# Designing a minibinder against an Echinicola YbhB/YbcL protein

How can a helical binder grip a patch of loops where aromatic rings and aliphatic side chains lie among charges and backbone polar groups? It has to cover the greasy surfaces without depriving the polar groups of partners. That is the problem posed by this site on a YbhB/YbcL family Raf kinase inhibitor-like protein from Echinicola. Every structure and binding outcome here is a computer prediction, not a measurement.

Target sequence: MKRHALNISCSKILKDNRIPTIYTCDGNNVNPPFKTGNLPKNTKSIAVIMEDIEMSQGESVHWLAYNIPAVGIIKENEKNCICGLNDFNKKGYTGPCPDHGLHKYLFRIYALDDFLYFYHENVSRLDVEEGIRYHIIGYGELVGYYERSEQFNLVKIAG

Starting minibinder, 86 residues: GESEEEEQEEEFEELLEEFDALLEELPRYSPEKKAQMKKAIEEGRLEEAKEIIRRMQELGDPELVFELIKVVNKFMVKEDKRLRRQ

Co-folded model of the target and the binder:
């Protein structure tokens, strides 16, 4: 089924799609801001699944955020979200921190026609995916890249 | 025994007080809508409370609506734990 396309952008991720250091383990380790354009009028909430798709150790999920206000933006260091348990055992955002090389990070952003409620704590990626399954009314994504700085004698690893 | 049941009832009452405090911080919502939501929670009608929240989001204080959602979810978790212990 074709989904309504959201217009997702981040003003802090520039032409090379590099995630600024402030949003990584080498900085303030907080989520970047997003503009969520083209939201369907009946959108009730936003969900985000952030994943490292170039995983080195099988740990891929960096951020599971849901019940974000559907107001056209997701704030930097967004406080108005409920976070599931990511693959680093944190209910929150864990920024890029690759062991070596350049990693590709995918921000999947969903517009939902409802809020999500769960009967347990420590909500998993699977819980979020199942919870949104019949409520998705819009989808967009954004790709960012990150490689740790020259302070590690930068190892150039082609993706 | 009764000490576990009393503790659960105290936790429920504390959660109701938290919920009521949040409702008082909703300057844009009518007293009638606040009362409907509170009554739905008190009577365990969680689906009705969720529907009221959906309509409140349209009236636009997303930060407080978000806090109400968190409290409703806490009621769900506690009620589910209570039912499984019976």
């Amino acid at each position: 089924m074709k989904r309504h396309a959201l217009n997702i952008s981040c003003s802090k991720i520039l032409k090379d799609n590099r995630i600024p250091t402030i949003y990584t383990c080498d900085g303030n380790n907080v989520n970047p801001p997003f503009k969520t354009g083209n939201l369907p009028k009946n959108t009730k909430s936003i969900a985000v699944i952030m994943e490292d798709i170039e995983m080195s150790q099988g740990e891929s999920v960096h951020w599971l955020a849901y019940n974000i206000p559907a107001v056209g933006i997701i704030k930097e260091n967004e406080k108005n979200c409920i976070c599931g348990l990511n693959d680093f055992n944190k209910k929150g955002y864990t920024g890029p921190c690759p062991d070596h090389g350049l990693h590709k990070y995918l921000f999947r952003i969903y517009a939902l026609d409802d809020f999500l409620y769960f009967y347990h704590e420590n909500v998993s990626r699977l819980d979020v995916e199942e919870g949104i399954r019949y409520h998705i009314i819009g989808y967009g994504e954004l790709v960012g890249y990150y490689e740790r700085s020259e302070q590690f004698n930068l190892v150039k690893i082609a993706g | 025994g009764e000490s576990e049941e009393e503790e659960q009832e105290e936790e429920f009452e504390e959660l109701l007080e938290e919920f009521d405090a949040l409702l008082e911080e909703l300057p844009r919502y009518s007293p009638e809508k606040k009362a409907q939501m509170k009554k739905a929670i008190e009577e365990g009608r969680l689906e009705e409370a969720k529907e009221i929240i959906r309509r409140m989001q349209e009236l636009g204080d997303p930060e407080l609506v978000f806090e109400l959602i968190k409290v409703v979810n806490k009621f769900m978790v506690k009620e589910d734990k209570r039912l499984r212990r019976q």

The binder faces the target with helices 3 and 4. On helix 3, K50 lies against target Y117, I53 and Q57 reach target F115, and R54 and E58 form salt bridges with target D114 and K44. Helix 4 runs from P62, beside target P69 and V71, to D80, beside target Y119.

All mutations are in the binder, and each variant is built from the best design so far and compared with it.

## F66D and M76W

Should we expect F66D with M76W to boost binding? No, a steep decline is predicted. Binder F66 rests on target N80, C81 and I82, and M76 spans target Y117 and Y119. The variant has no reliable placement on the target. A charge replacing a ring could be costly, as could a bulky indole replacing a flexible chain.

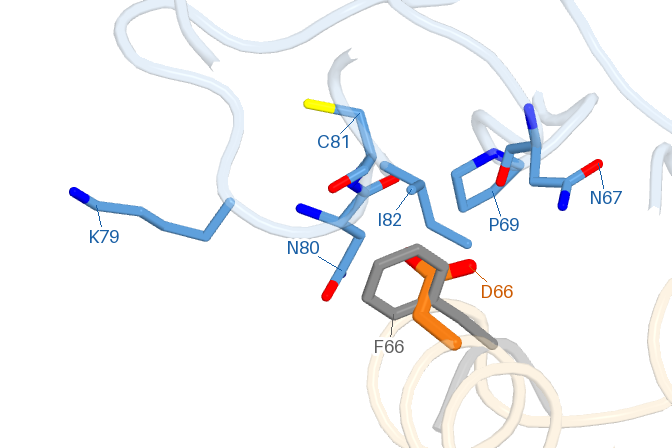
F66D laid onto the earlier pose near target N80, C81 and I82, with the old side chain gray, the new one orange and target residues blue. Only one of the repeated predictions is pictured each time, with dashes for its possible hydrogen bonds; the description keeps to bonds found in a majority of the models.

## E58I, E63G and N73Q

Do E58I, E63G and N73Q make a better binder? No, a poorer one is predicted. All three original residues make polar links to the target: E58 to K44, E63 to K75 and N80, and N73 to the backbone of F118. The new pose is uncertain, but isoleucine and glycine cannot form salt bridges, and glutamine holds its amide farther out.

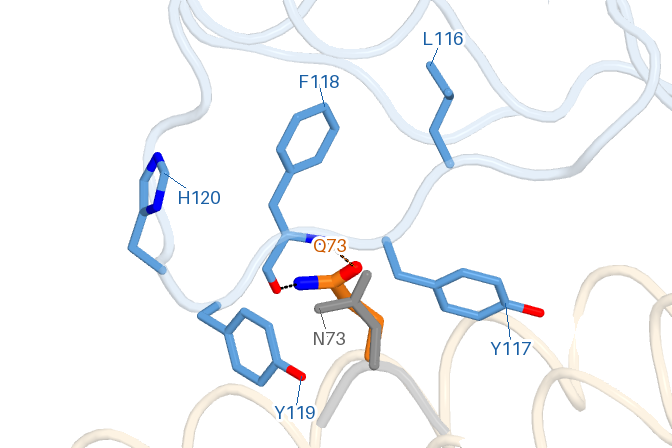
N73Q with target Y117, F118 and Y119.

## E63S, V77D and D80M

How does predicted affinity change with E63S, V77D and D80M? It falls sharply, and the binder's position becomes unclear. Serine gives up the charge that pairs with target K75. Aspartate puts a charge where valine meets target Y119 and H120, while methionine removes one beside Y119. Their separate effects are unknown.

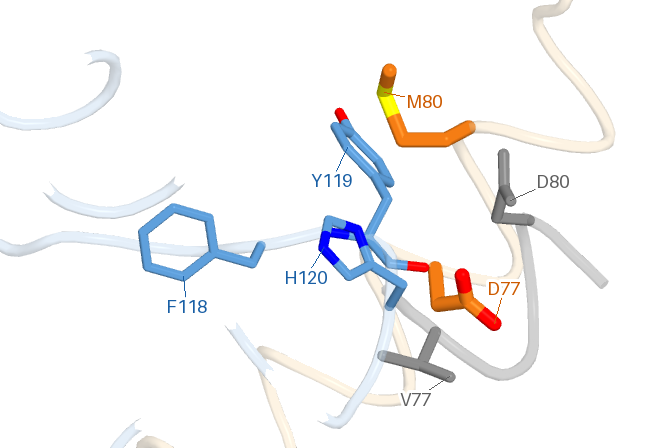
V77D and D80M laid onto the earlier pose, with target F118, Y119 and H120.

## I53V and K70Y

Do I53V and K70Y improve or worsen modelled binding? They worsen it. Binder V53 still touches target F115, and Y70 touches target I82 as the lysine does. Elsewhere, the salt bridge from binder E58 to target K44 disappears, which may account for some of the decline.

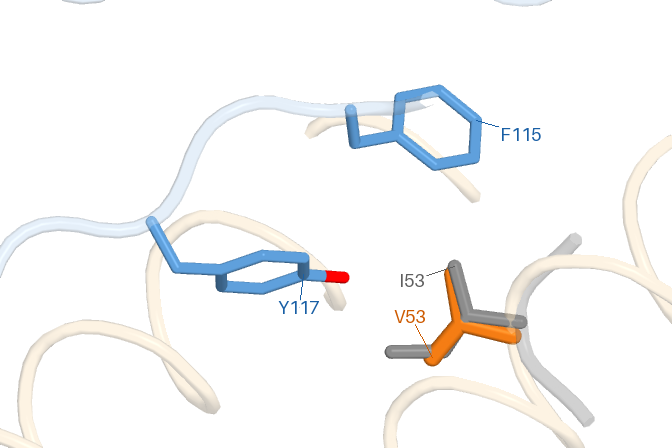
I53V with target F115 and Y117.

## K50F and I53L

Should we expect a boost from K50F with I53L? No, expect a decline. Binder K50 lies along target Y117, and I53 against target F115. Phenylalanine and leucine are chemically plausible partners for those rings, but the variant finds no dependable pose, so contacts cannot explain the result.

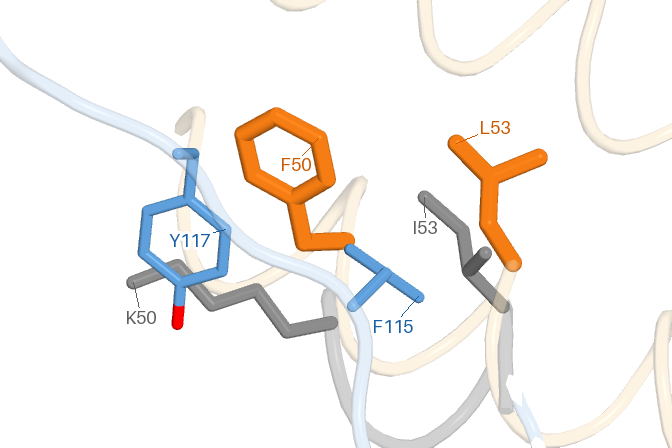
K50F and I53L with target F115 and Y117.

## K50V, E63D and N73E

Is the version with K50V, E63D and N73E predicted to be a better binder? No, a much poorer one, with no trustworthy pose. Valine has less reach toward target Y117, and aspartate less toward target K75. Glutamate, unlike asparagine, cannot donate a side-chain hydrogen bond, which might matter beside the backbone of target F118.

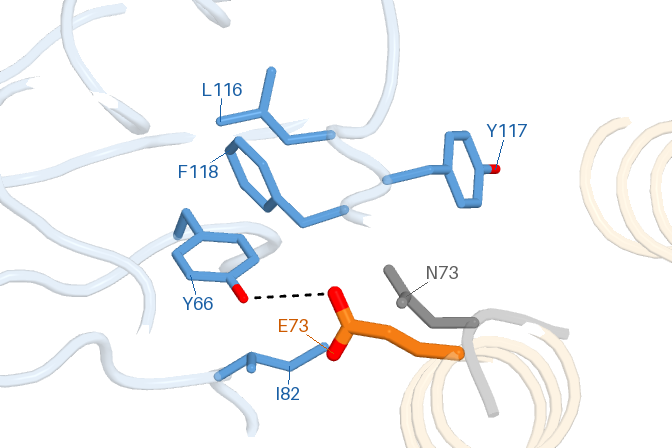
N73E with target L116, Y117 and F118.

## E63Y and M76N

What happens to predicted affinity with E63Y and M76N? It falls. Binder Y63 spreads over target P69, V71, K75 and N80, but gives up the glutamate's salt bridge and hydrogen bond. Binder N76 keeps target Y119 and loses Y117. Elsewhere, binder F66 gains target P69, while Q57 leaves target F115. The added surface apparently does not repay the losses.

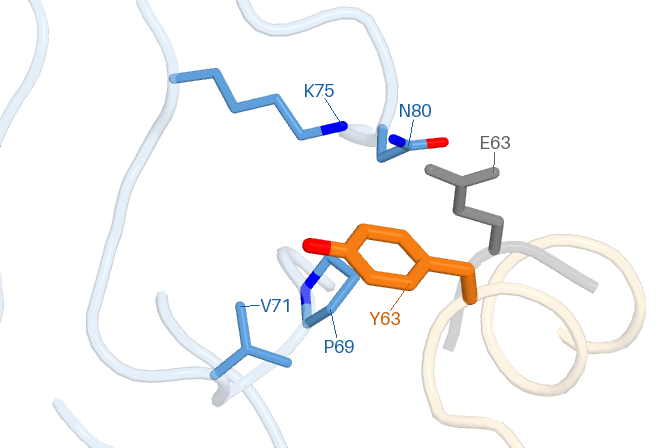
E63Y with target P69, V71, K75 and N80.

## Q57A and L83K

Do Q57A and L83K help or hurt predicted binding? They help, and this becomes the best design so far. Binder Q57 touches target K44 and F115, whereas alanine touches only F115. A small, helix-friendly residue may fit here more easily than a long polar one. Position 83 has no lasting target contact before or after, though an indirect contribution remains possible.

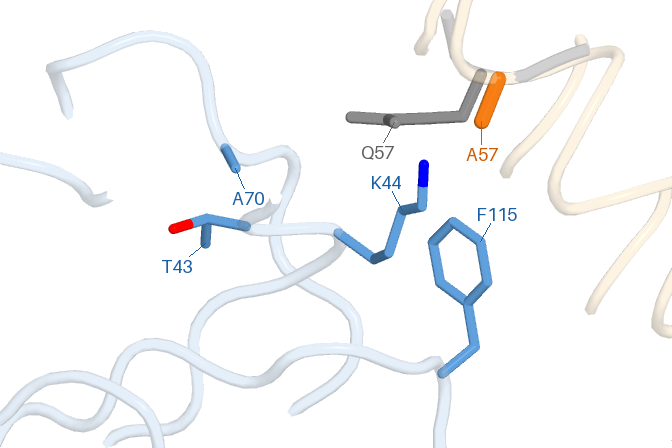
Q57A with target T43, K44, A70 and F115.

## M76F and V77A

Should we expect M76F with V77A to strengthen binding? No, expect a large drop. Binder F76 touches target Y119 but loses the methionine's contact with Y117. A77 still meets Y119, with less side chain to offer than valine. The pair may simply cover the target's two tyrosines less well.

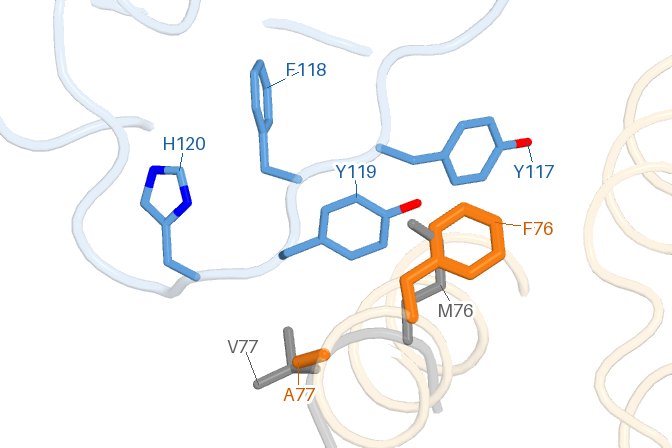
M76F and V77A with target Y117, Y119 and H120.

## R54I, E58R and V72I

Do R54I, E58R and V72I give a better binder? No, the prediction is far poorer, and the pose is unresolved. Isoleucine at 54 cannot pair with target D114, and arginine at 58 brings a positive charge toward target K44. Those seem likelier causes than the extra carbon at 72, beside target Y117, but nothing separates them.

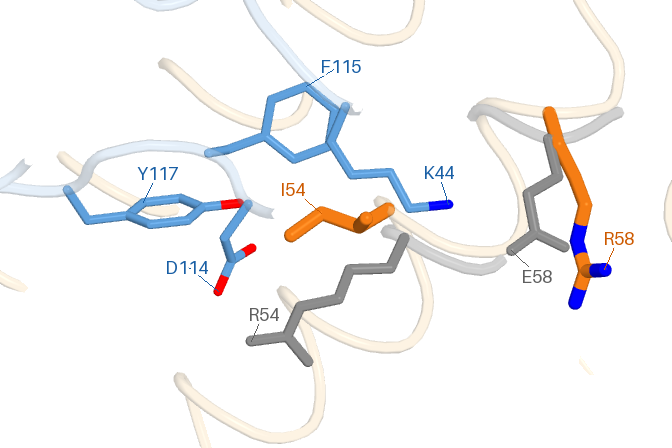
R54I and E58R laid onto the earlier pose, with target K44, D114 and F115.

## E58R and I69F

How does predicted affinity respond to E58R and I69F? It drops steeply, leaving no credible placement. The charge reversal again removes the partner of target K44. Binder I69 sits against target F115 and Y117, where a phenyl ring may be too large.

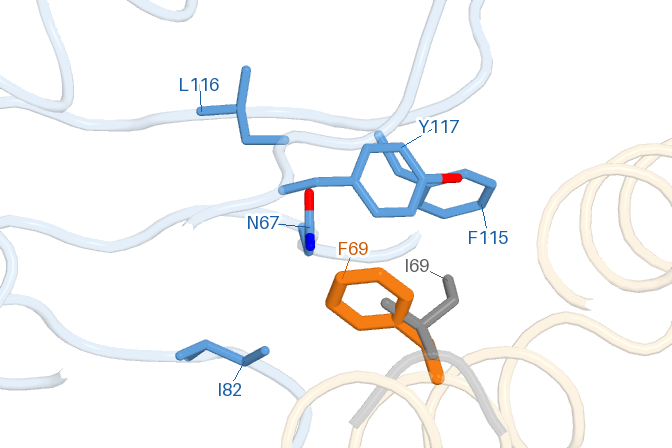
I69F with target N67, I82, F115 and Y117.

## E17A, G44I and R54A

Do E17A, G44I and R54A improve or worsen computed binding? They worsen it. Binder positions 17, in helix 1, and 44, in a loop, make no sustained target contact in either form. A54 loses the salt bridge to target D114 and only grazes target K44 and F115, while binder I53 loses F115. These losses are plausible causes, although replacing a loop glycine could also strain the fold.

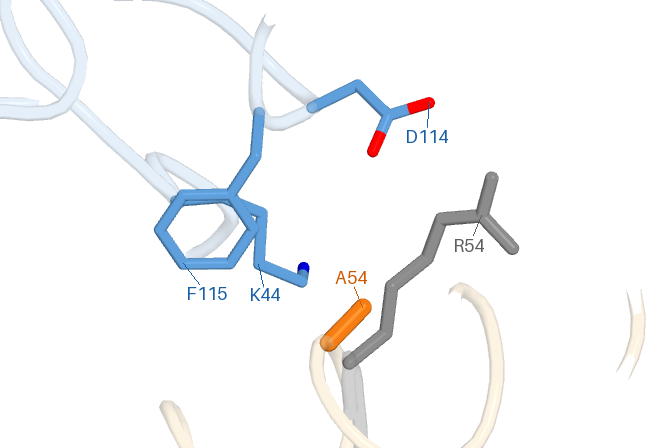
R54A with target K44, D114 and F115.

## M76I and V77Y

Is a boost expected from M76I with V77Y? No, a decline is. Binder I76 keeps both target Y117 and Y119, while Y77 meets target H120 and E121 instead of the valine's partner, Y119. The contacts offer no clear explanation, though isoleucine is stiffer than methionine and may fit differently.

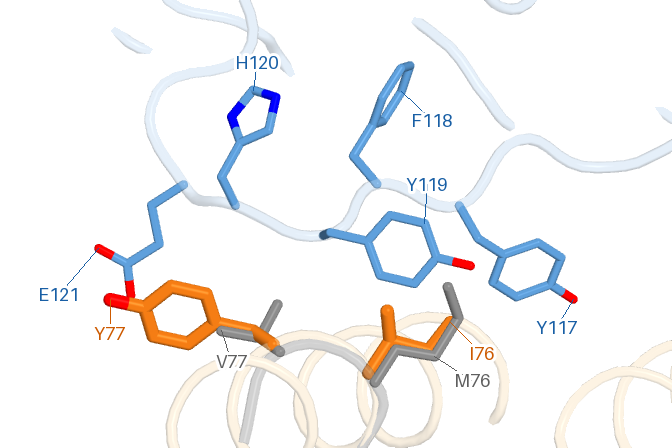
V77Y and M76I with target Y117, Y119, H120 and E121.

## E58Q, P62N and K70Q

Is the version with E58Q, P62N and K70Q a better binder in the prediction? No, it is poorer. Binder Q58 only brushes target K44, with no salt bridge. N62 skims target P69 and V71, where proline rests on P69, and Q70 keeps target I82. Neutralizing 58 and making 62 polar may each loosen the fit.

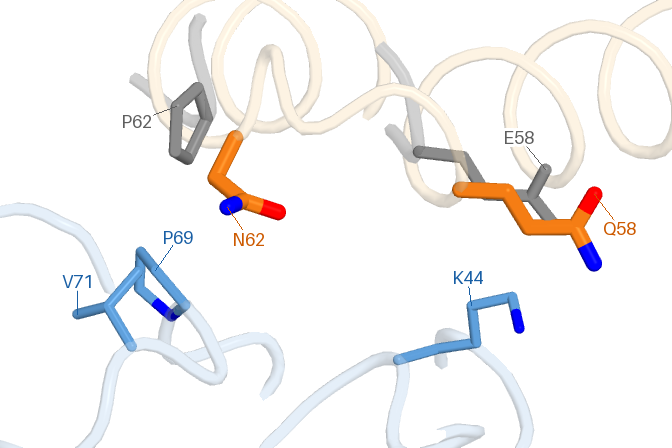
P62N and E58Q with target K44, P69 and V71.

## F66Y and M76L

Which way does predicted affinity move with F66Y and M76L? It moves down. Binder Y66 keeps target N80, C81 and I82 and adds a hydrogen bond to the C81 backbone. L76 keeps target Y117 and Y119. These contacts do not explain the decline, and an added hydrogen bond is no guarantee of a gain.

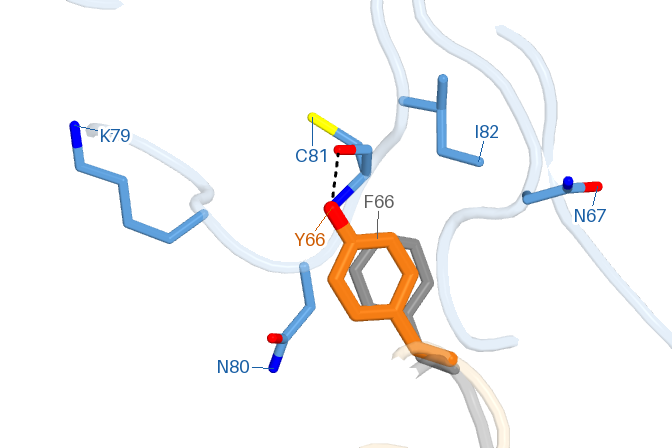
F66Y with target N80, C81 and I82.

## R54Y and D80W

Do R54Y and D80W improve or worsen predicted binding? They worsen it greatly, and the binder cannot be placed with confidence. Tyrosine removes the charge that pairs with target D114, and tryptophan adds considerable bulk beside target Y119. Either could be responsible.

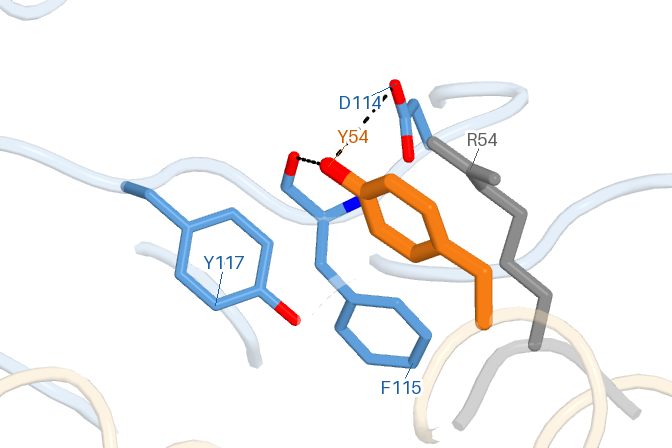
R54Y with target D114, F115 and Y117.

## I69A, V72L and D80Q

Should we expect I69A, V72L and D80Q to boost binding? Yes, a boost is predicted, and all three join the best design so far. Each keeps its target partners: A69 meets F115 and Y117, L72 meets Y117, and Q80 meets Y119. Binder R54 and E58 gain packing contact with target K44, while P62 leaves target P69. Shrinking 69 and lengthening 72 may seat the helix better around Y117, but the neutral amide at 80 could matter too.

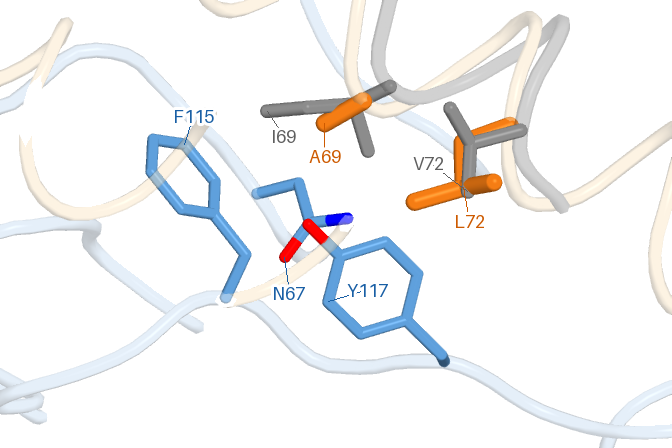
I69A and V72L with target N67, F115 and Y117.

## P31E and P62L

Do P31E and P62L make a better binder? Yes, by prediction, and both are kept. Binder P62 touches only target V71 at this stage, whereas leucine reaches target K44, P69 and A70. Binder F66 gains target F115, although I53 and A57 lose it and R54 loses target K44. Leucine's larger nonpolar surface is a plausible cause. Position 31, in helix 2, has no steady contact either way, but its contribution is not separated.

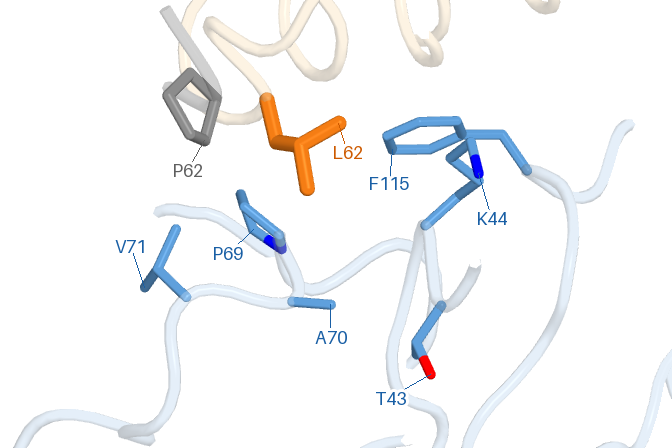
P62L with target K44, P69, A70 and V71.

## The resulting design

The best design overall carries P31E, Q57A, P62L, I69A, V72L, D80Q and L83K. It is predicted to bind far better than the start, with a confidently modelled interface.

Final sequence: GESEEEEQEEEFEELLEEFDALLEELPRYSEEKKAQMKKAIEEGRLEEAKEIIRRMAELGDLELVFELAKVLNKFMVKEQKRKRRQ

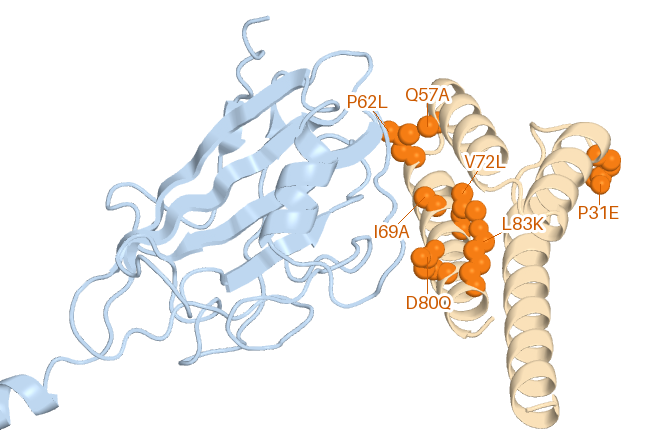
The whole final complex, with the target pale blue, the binder pale orange and side chains that differ from the start as orange spheres.

## What this target wants from a binder

The predictions favor a largely nonpolar face on helix 4. Binder L62 covers target K44, P69 and A70, and F66 covers target N67, P69, N80, C81 and F115. V65, a small A69, L72 and a flexible M76 follow the target's aromatic run of F115, Y117 and Y119. K70 meets target I82, and a compact V77 meets target H120 and E121. On helix 3, K50 lies along target Y117 and a small A57 sits by target K44.

Polar partners complete the modelled fit. Binder N73 hydrogen-bonds to the target F118 backbone, E47 hydrogen-bonds to target Y119, a neutral Q80 lies beside that ring, and K81 pairs with target E121. The predictions also favor keeping binder R54 by target D114, E58 by target K44, and E63 by target P69, although their original salt bridges are not evident in the final model.

The changes to avoid, on these predictions, are removing or reversing those charges, replacing F66, N73 or M76, and putting large rings at 69 or 80. Every mutation here comes in a group, so these preferences are inferences from combinations.